# Designing a minibinder against DNA polymerase III subunit chi

The target is the chi subunit of DNA polymerase III, the enzyme that replicates the bacterial chromosome, here from a Gammaproteobacteria bacterium. The site combines short stretches of helix with neighbouring loops, and the binder is a helical protein of 63 residues.

Target sequence: MLQTKFLSAGSSQKEALKYTCEIVSKIFLKDNNYPDVDKIDIRCESANEAEELNELLWTYPEDVLLPHNLTHKNPENVFVEIGYPGSAFGENDKKMLLNLNPDLPNQISEYLYYYQLVIADNSKLRERVATTWQECKSMGLSPSFIDN

Starting binder: MPLTVREKAEELHDGIKEEYGKNNLSFFEILRLGREDFRRVRREGPDDKALVEEIIEIAKERR

Modelled complex:
């Protein structure tokens, strides 16, 4: 059963990227408030955003060494793969999706958890995320919203 | 002569295994346990990405 949450990730792309790094690090460290998974797929909006996040995660948070790479590199032994629409993520039986793209991905059934990051910086992004929320409900998911 | 990135990565990897007294730690468990050592090494100089990549490769080789 796919567990779905929408998380407030700040008011800008840069805030959302830092928040993403914090979340995946907490999940890697097995924080009890976060899902217990073996892998995280992060879906960015663009290749440039994915490259920026991939580089940021090497330096932030500074006390976590988190094995990760861009999914087009076909990485092995990573906890996090970072991609964008059109990416083919590696297989894993116990993984979650963390979606930075405001649009719903086409294939979410392979995940145990789907977390949608929400950036509250303008009305256009809010409208796209609201559409995604309704799509989740029409699929029979029960999304909840976490305001930080 | 300063240690190479590979030599620093080997010292960190081996020190983590010795400190925790376990030979069957998974690759991810080693990285979780070594957080204090990684913070120290980042302050001391090598390119963090290069160091991390070497630790990952060492863990793969010695699995």
């Amino acid at each position: 059963m796919l567990q779905t949450k929408f998380l407030s990730a700040g008011s800008s792309q840069k805030e959302a990227l830092k928040y993403t790094c914090e979340i995946v690090s907490k999940i890697f460290l097995k924080d009890n408030n976060y899902p217990d998974v073996d892998k995280i797929d992060i879906r960015c909006e663009s290749a440039n955003e994915a490259e920026e996040l991939n580089e940021l995660l090497w330096t932030y948070p500074e006390d976590v060494l988190l094995p990760h790479n861009l999914t087009h590199k076909n990485p092995e032994n990573v906890f996090v793969e970072i991609g964008y629409p059109g990416s083919a993520f590696g297989e894993n039986d116990k993984k979650m999706l963390l979606n930075l793209n405001p649009d719903l991905p086409n294939q979410i059934s392979e995940y145990l958890y789907y977390y949608q990051l929400v950036i509250a910086d303008n009305s256009k992004l809010r409208e796209r995320v609201a559409t995604t929320w309704q799509e989740c409900k029409s699929m029979g998911l029960s999304p909840s919203f976490i305001d930080n | 002569m300063p240690l190479t990135v590979r030599e620093k990565a080997e010292e960190l990897h081996d020190g983590i295994k010795e400190e925790y007294g376990k030979n069957n730690l998974s690759f991810f468990e080693i990285l979780r346990l070594g957080r204090e050592d990684f913070r120290r090494v980042r302050r001391e100089g090598p390119d963090d990405k290069a160091l991390v990549e070497e630790i990952i490769e060492i863990a793969k080789e010695r699995r």

All structures here are models, and every outcome reflects a computed assessment of the interface rather than a measured affinity.

At the outset, binder F27, F28 and L31 on helix 2 lie against a patch formed by target F28, P67 and N77 to F79. Further along that helix, arginines face target L29 and the loop from P61 to L65, which includes the acidic E62 and D63. Helix 3 touches target E55 and W58. Each round makes one or more swaps in the parent, the best design so far, and is judged against it.

## Helix 1 and the contact face of helix 2

Round 1 pairs R6K with H13L and is predicted to strengthen binding. Neither helix 1 position holds a steady contact before or after, although binder R39 now packs against target E62, and binder R42 against target L65. The benefit may be indirect, perhaps because leucine favors a helix more than histidine does. Both swaps enter the parent.

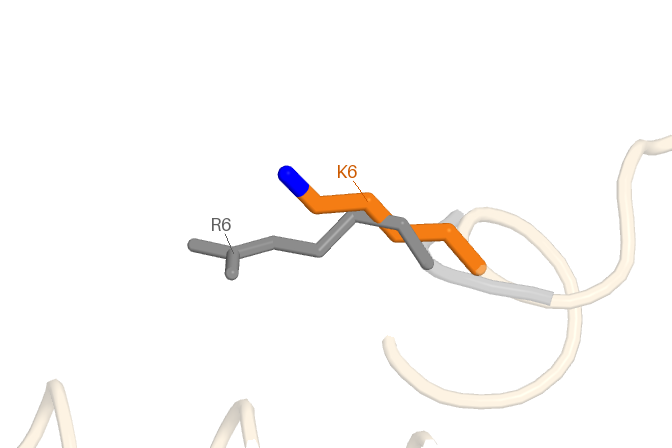
R6K, with no target residue near enough to draw; close-ups show old side chains in gray, new ones in orange and target residues in blue. Dashes in these pictures mark polar contacts in a single prediction; the text counts only contacts that most of the models share.

In round 2, F28Y, F38I and D48V together are predicted to weaken binding. In the parent, binder F28 rests on target F28, P67 and N77 to F79, binder F38 lies on target D63 and L65, and binder D48 has no stable partner. The variant cannot be placed reliably, so its contacts cannot identify the cause, and it is dropped.

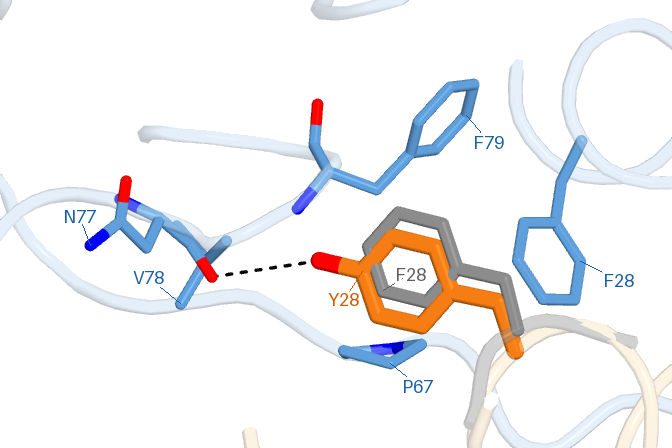
F28Y beside target F28, P67, N77, V78 and F79.

Round 3 combines F38I with K60R, which is predicted to destabilize the complex. The smaller isoleucine keeps target L65 but loses D63, and binder R39 no longer packs on target E62. Position 60, on helix 3, only grazes the target with either side chain. Thinner packing along the acidic loop could explain the loss, though neither swap is tested alone. The parent stands.

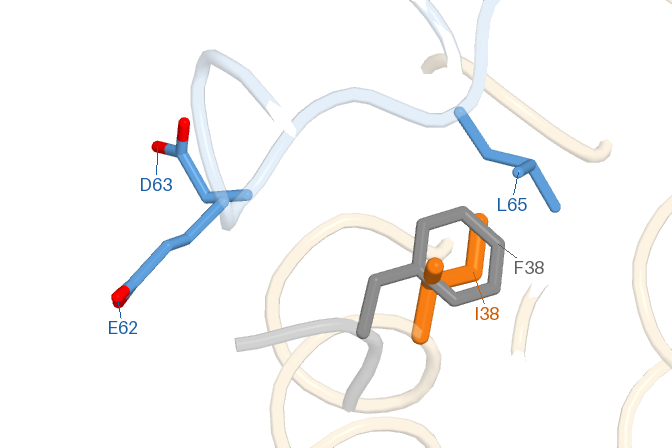
F38I with target E62, D63 and L65.

F28W and R42L, in round 4, are predicted to weaken binding greatly, and no dependable pose emerges. Binder R42 normally donates hydrogen bonds to the backbone of target W58, P61, E62 and V64, which a leucine side chain cannot do. Tryptophan may also be too bulky at position 28. Both are discarded.

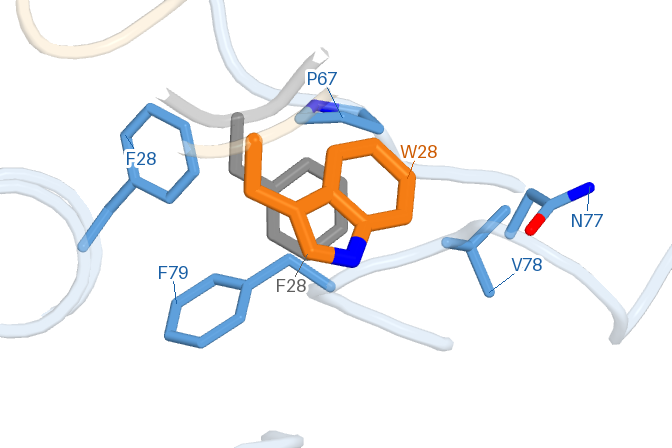
F28W against target F28, P67, N77, V78 and F79.

Round 5 introduces F27T and R35M, and predicted binding weakens. Threonine replaces a ring that covers target P67, while methionine removes the charge with which binder R35, lying across target L29, forms a salt bridge to target D63. The variant's placement is uncertain, so either loss could matter, and neither swap is kept.

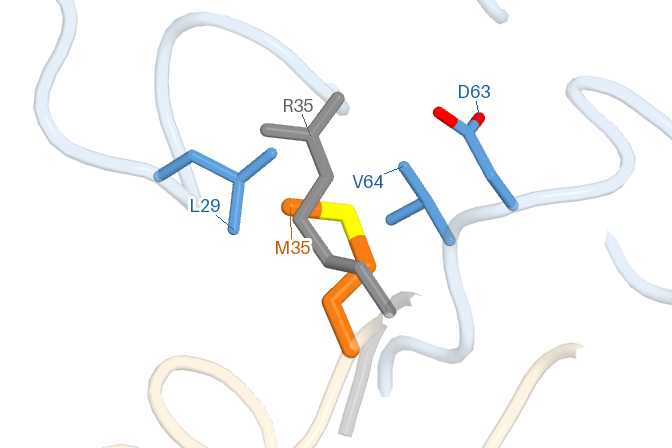
R35M near target L29, D63 and V64.

R32A, alone in round 6, is predicted to destabilize the complex severely. Binder R32 lies along target F28 and L29 and hydrogen bonds to the backbone of that phenylalanine. Alanine can do neither, and the model no longer settles on a pose. These contacts appear to outweigh any repulsion from nearby target K30, so arginine stays.

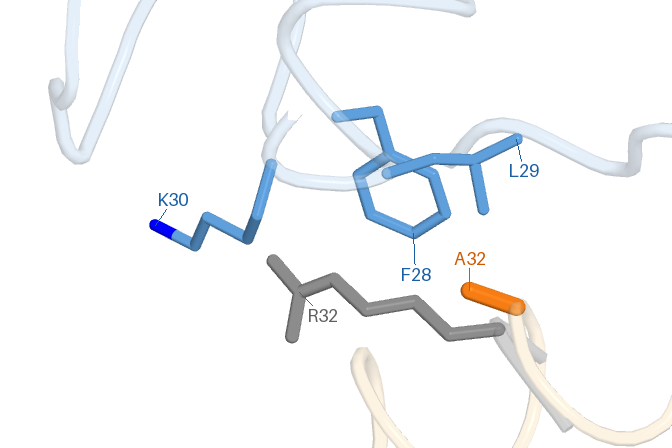
R32A facing target F28, L29 and K30.

Round 7 brings F27Y, F28Y and R42H, with a large predicted weakening of binding. The tyrosines add hydroxyls to the rings over target P67, and histidine is probably too short to reproduce arginine's bonds to the loop backbone. With no trustworthy pose, the effects cannot be separated, but both replacements of R42 have now accompanied large losses. The parent is unchanged.

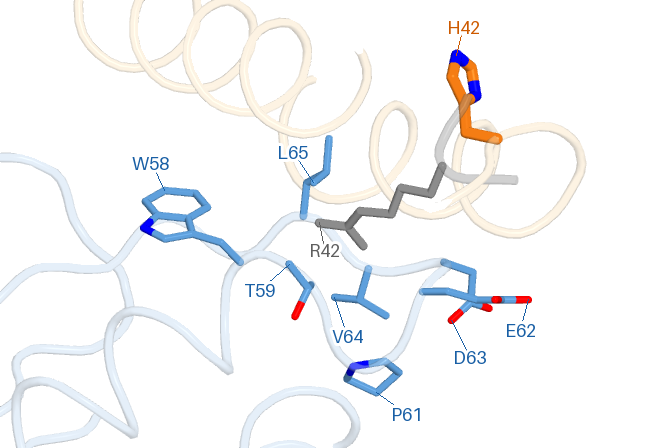
R42H, with the variant laid onto the earlier pose, beside target W58, T59 and P61 to L65.

## The surface around target W58 and helix 3

In round 8, A9S and E10Q are predicted to stabilize the complex. Neither position previously had a steady contact. Now the pose shifts, both pack against target W58, and binder S9 hydrogen bonds to its backbone. Binder V5 also reaches target T59, and binder K6 forms a salt bridge with target E55. A small hydrogen bond donor and one less negative charge plausibly help helix 1 approach this acidic region. Both swaps are carried forward.

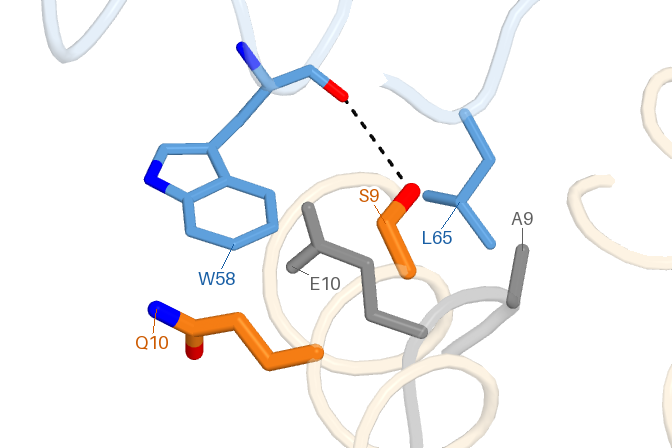
A9S and E10Q near target W58 and L65, with the old binder laid onto the new pose.

S9N and F38E follow in round 9 and are predicted to weaken binding sharply, leaving the binder without a reliable placement. Asparagine may not fit where serine meets target W58. Glutamate replaces a hydrophobic contact on target L65 with a negative charge near E62 and D63, a likely source of repulsion. The pair is set aside.

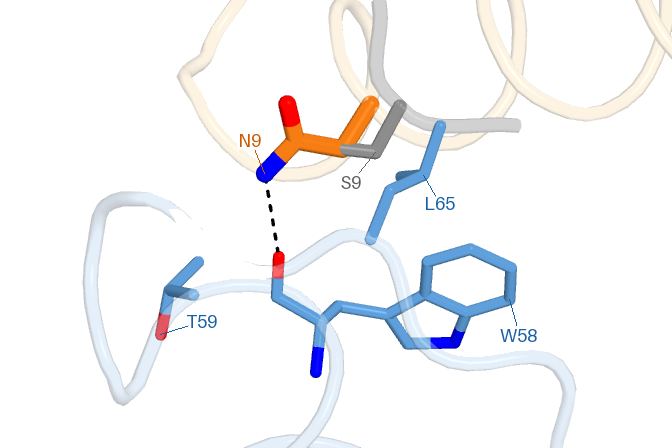
S9N with target W58, T59 and L65.

Round 10 makes the single swap L51A, which is predicted to strengthen binding. Neither leucine nor alanine at this helix 3 position steadily touches the target, so the contacts do not explain the gain. A51 joins the parent.

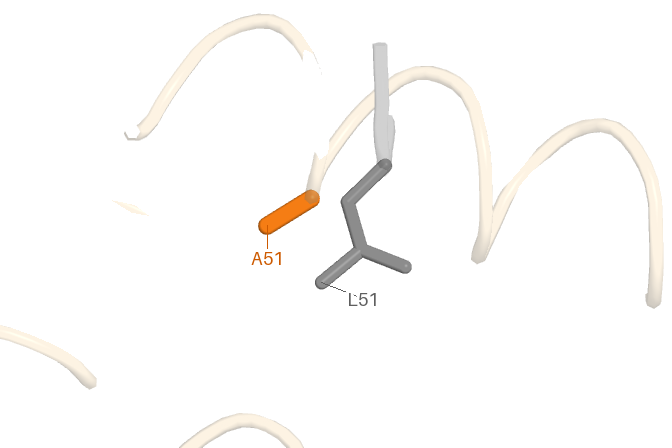
L51A, with no target residue close enough to be shown.

## The aromatic patch and the acidic loop

Round 11 returns to F28Y and D48V, and the pair is predicted to stabilize the complex. Binder Y28 keeps the ring's packing on target F28, P67 and F79, gives up N77, and adds hydrogen bonds to the backbone of target V78 and F79. Binder V48 makes no steady contact, and binder F38 loses touch with target V64. The hydroxyl is the likeliest contributor, although it is not isolated. The same swaps fared worse in round 2, with F38I and an earlier parent, so their value seems to depend on context. Both are retained.

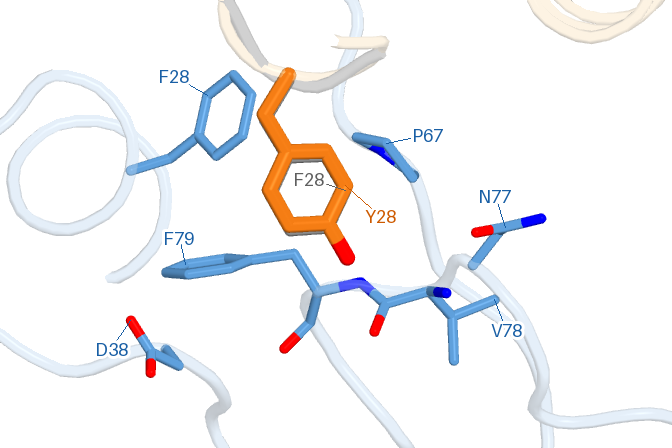
F28Y among target F28, D38, P67, N77, V78 and F79.

With S9M, R35M and F38W, round 12 leaves predicted binding about the same. Binder M9 trades serine's hydrogen bond for packing that extends to target L65. Binder M35 touches target L29 and D63 without the salt bridge, and binder W38 spreads over target D63 to L65. Nearby, binder R39 exchanges its salt bridge to target E62 for a backbone hydrogen bond, and binder R42 loses its bond to target P61. Added packing may offset the lost polar contacts. The parent remains in place.

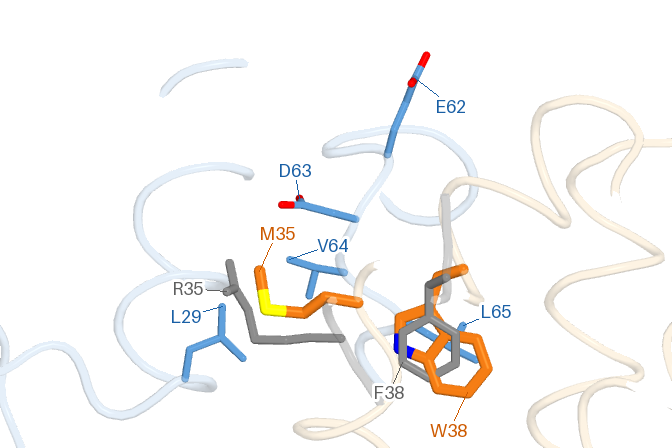
F38W and R35M beside target L29 and E62 to L65.

Round 13 applies S9A, K17T and Y28A, and a steep fall in binding strength is predicted. No convincing pose is found. Binder K17 only brushes target E76 and N77, and earlier parents had alanine at position 9. Suspicion therefore falls mainly on Y28A, which removes both the ring and its hydrogen bonds to the target backbone. None of the swaps is kept.

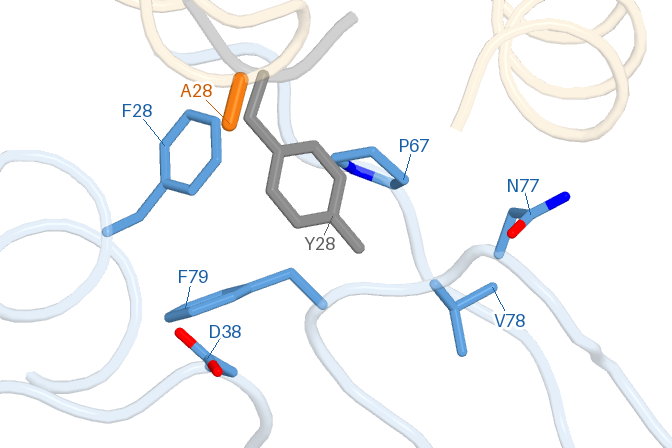
Y28A with target F28, D38, P67, N77, V78 and F79.

D37L, F38I and P46V make up round 14 and are predicted to strengthen binding. Binder I38 packs on target D63 as well as L65, where phenylalanine reached only L65. Binder L12 gains target L65 and binder R42 gains target T59, while binder R39 loses its salt bridge to target E62. Positions 37 and 46 have no steady contacts, but may alter how helix 2 and the following loop sit. Since F38I also appeared in two weaker variants, isoleucine cannot be called better in itself. All three swaps pass into the parent.

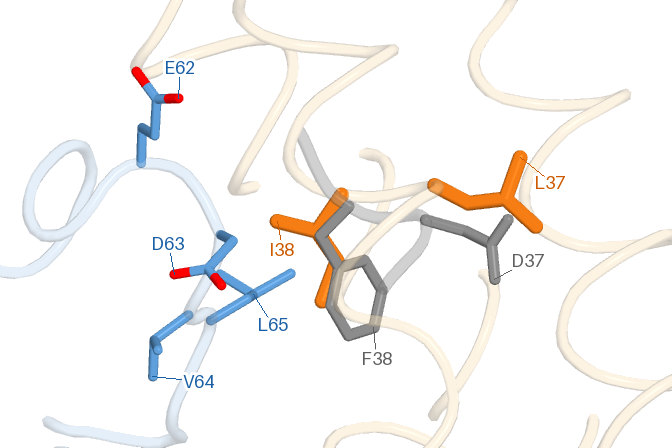
F38I and D37L near target E62, D63, V64 and L65.

## Contacts around target F28, P67 and E55

Round 15 tries Q10E, Y20T and F27L, which are predicted to destabilize the complex greatly. Glutamate restores a negative charge where binder Q10 meets target W58, leucine removes the ring on target P67, and threonine replaces a tyrosine that merely skims target N77. The pose is too uncertain to assign blame, and the variant is dropped.

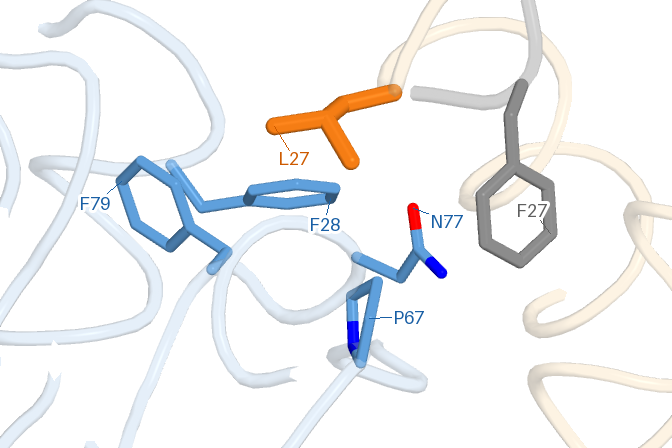
F27L beside target F28, P67, N77 and F79.

For E29H with R32A, in round 16, the prediction is much weaker binding, again without a settled pose. Binder E29 hardly reaches target K30. Losing arginine's packing and backbone bond at target F28 is probably explanation enough, given round 6. The parent keeps both original residues.

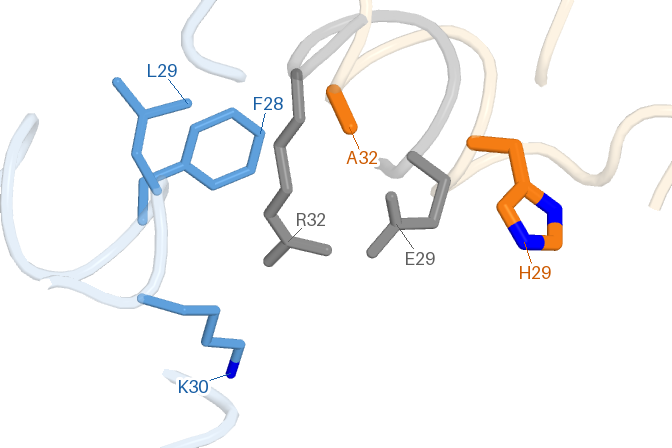
R32A and E29H opposite target F28, L29 and K30.

Round 17 swaps in K6E and R32L and is predicted to weaken binding substantially. Binder E6 still touches target W58, but the salt bridge to target E55 is gone. Binder L32 scarcely meets target L29 and offers no side-chain hydrogen bond. Binder Y28 also slips from target F28, P67 and V78 toward L29 and K30. A hydrophobic side chain thus seems a poor substitute for R32, although the charge reversal may share responsibility. Neither is adopted.

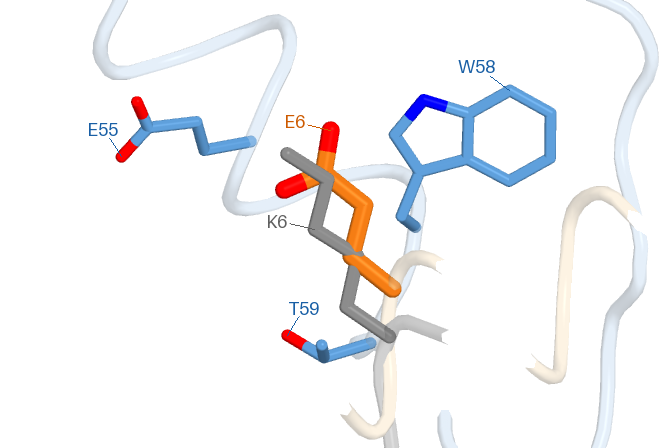
K6E with target E55, W58 and T59.

L31N, alone in round 18, is predicted to destabilize the complex strongly. Leucine packs on target F28, L65 and P67. Asparagine keeps F28 and L65, even hydrogen bonding to the L65 backbone, but loses P67, and binder Y28 again slides toward target L29 and K30. The new bond apparently cannot compensate for a polar group in this hydrophobic cluster, so leucine stays.

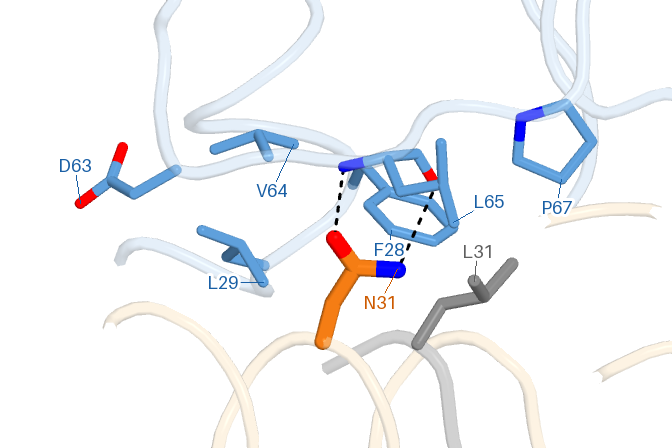
L31N among target F28, L29, D63, V64, L65 and P67.

## The interface as a whole

The best design comes from round 14 and carries R6K, A9S, E10Q, H13L, F28Y, D37L, F38I, P46V, D48V and L51A. It is predicted to bind far more strongly than the starting binder, with a confidently modelled interface.

Final binder: MPLTVKEKSQELLDGIKEEYGKNNLSFYEILRLGRELIRRVRREGVDVKAAVEEIIEIAKERR

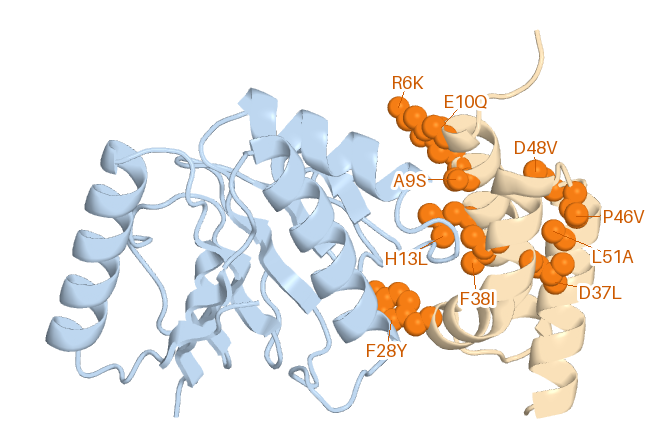
The final complex, with the target in pale blue, the binder in pale orange and side chains that differ from the start as orange spheres.

The predictions favor a hydrophobic centre over target F28, L65 and P67, built from binder L31, an aromatic F27, and Y28, whose hydroxyl can reach the target backbone. Binder L12 and L13 extend this packing. Position 38 accommodates several hydrophobic side chains, depending on its neighbours.

At the edges, the models favor arginines at binder 32 and 42, which bond to the target backbone, while binder R35, R39 and R43 line the acidic loop. On helix 1, they favor K6 opposite target E55 and the uncharged S9 and Q10 against target W58.

The clearest things to avoid are shortening R32 and making position 31 polar. Evidence from combined swaps also argues against replacing R42, removing the rings at 27 or 28, and placing acidic side chains at binder 6, 10 or 38.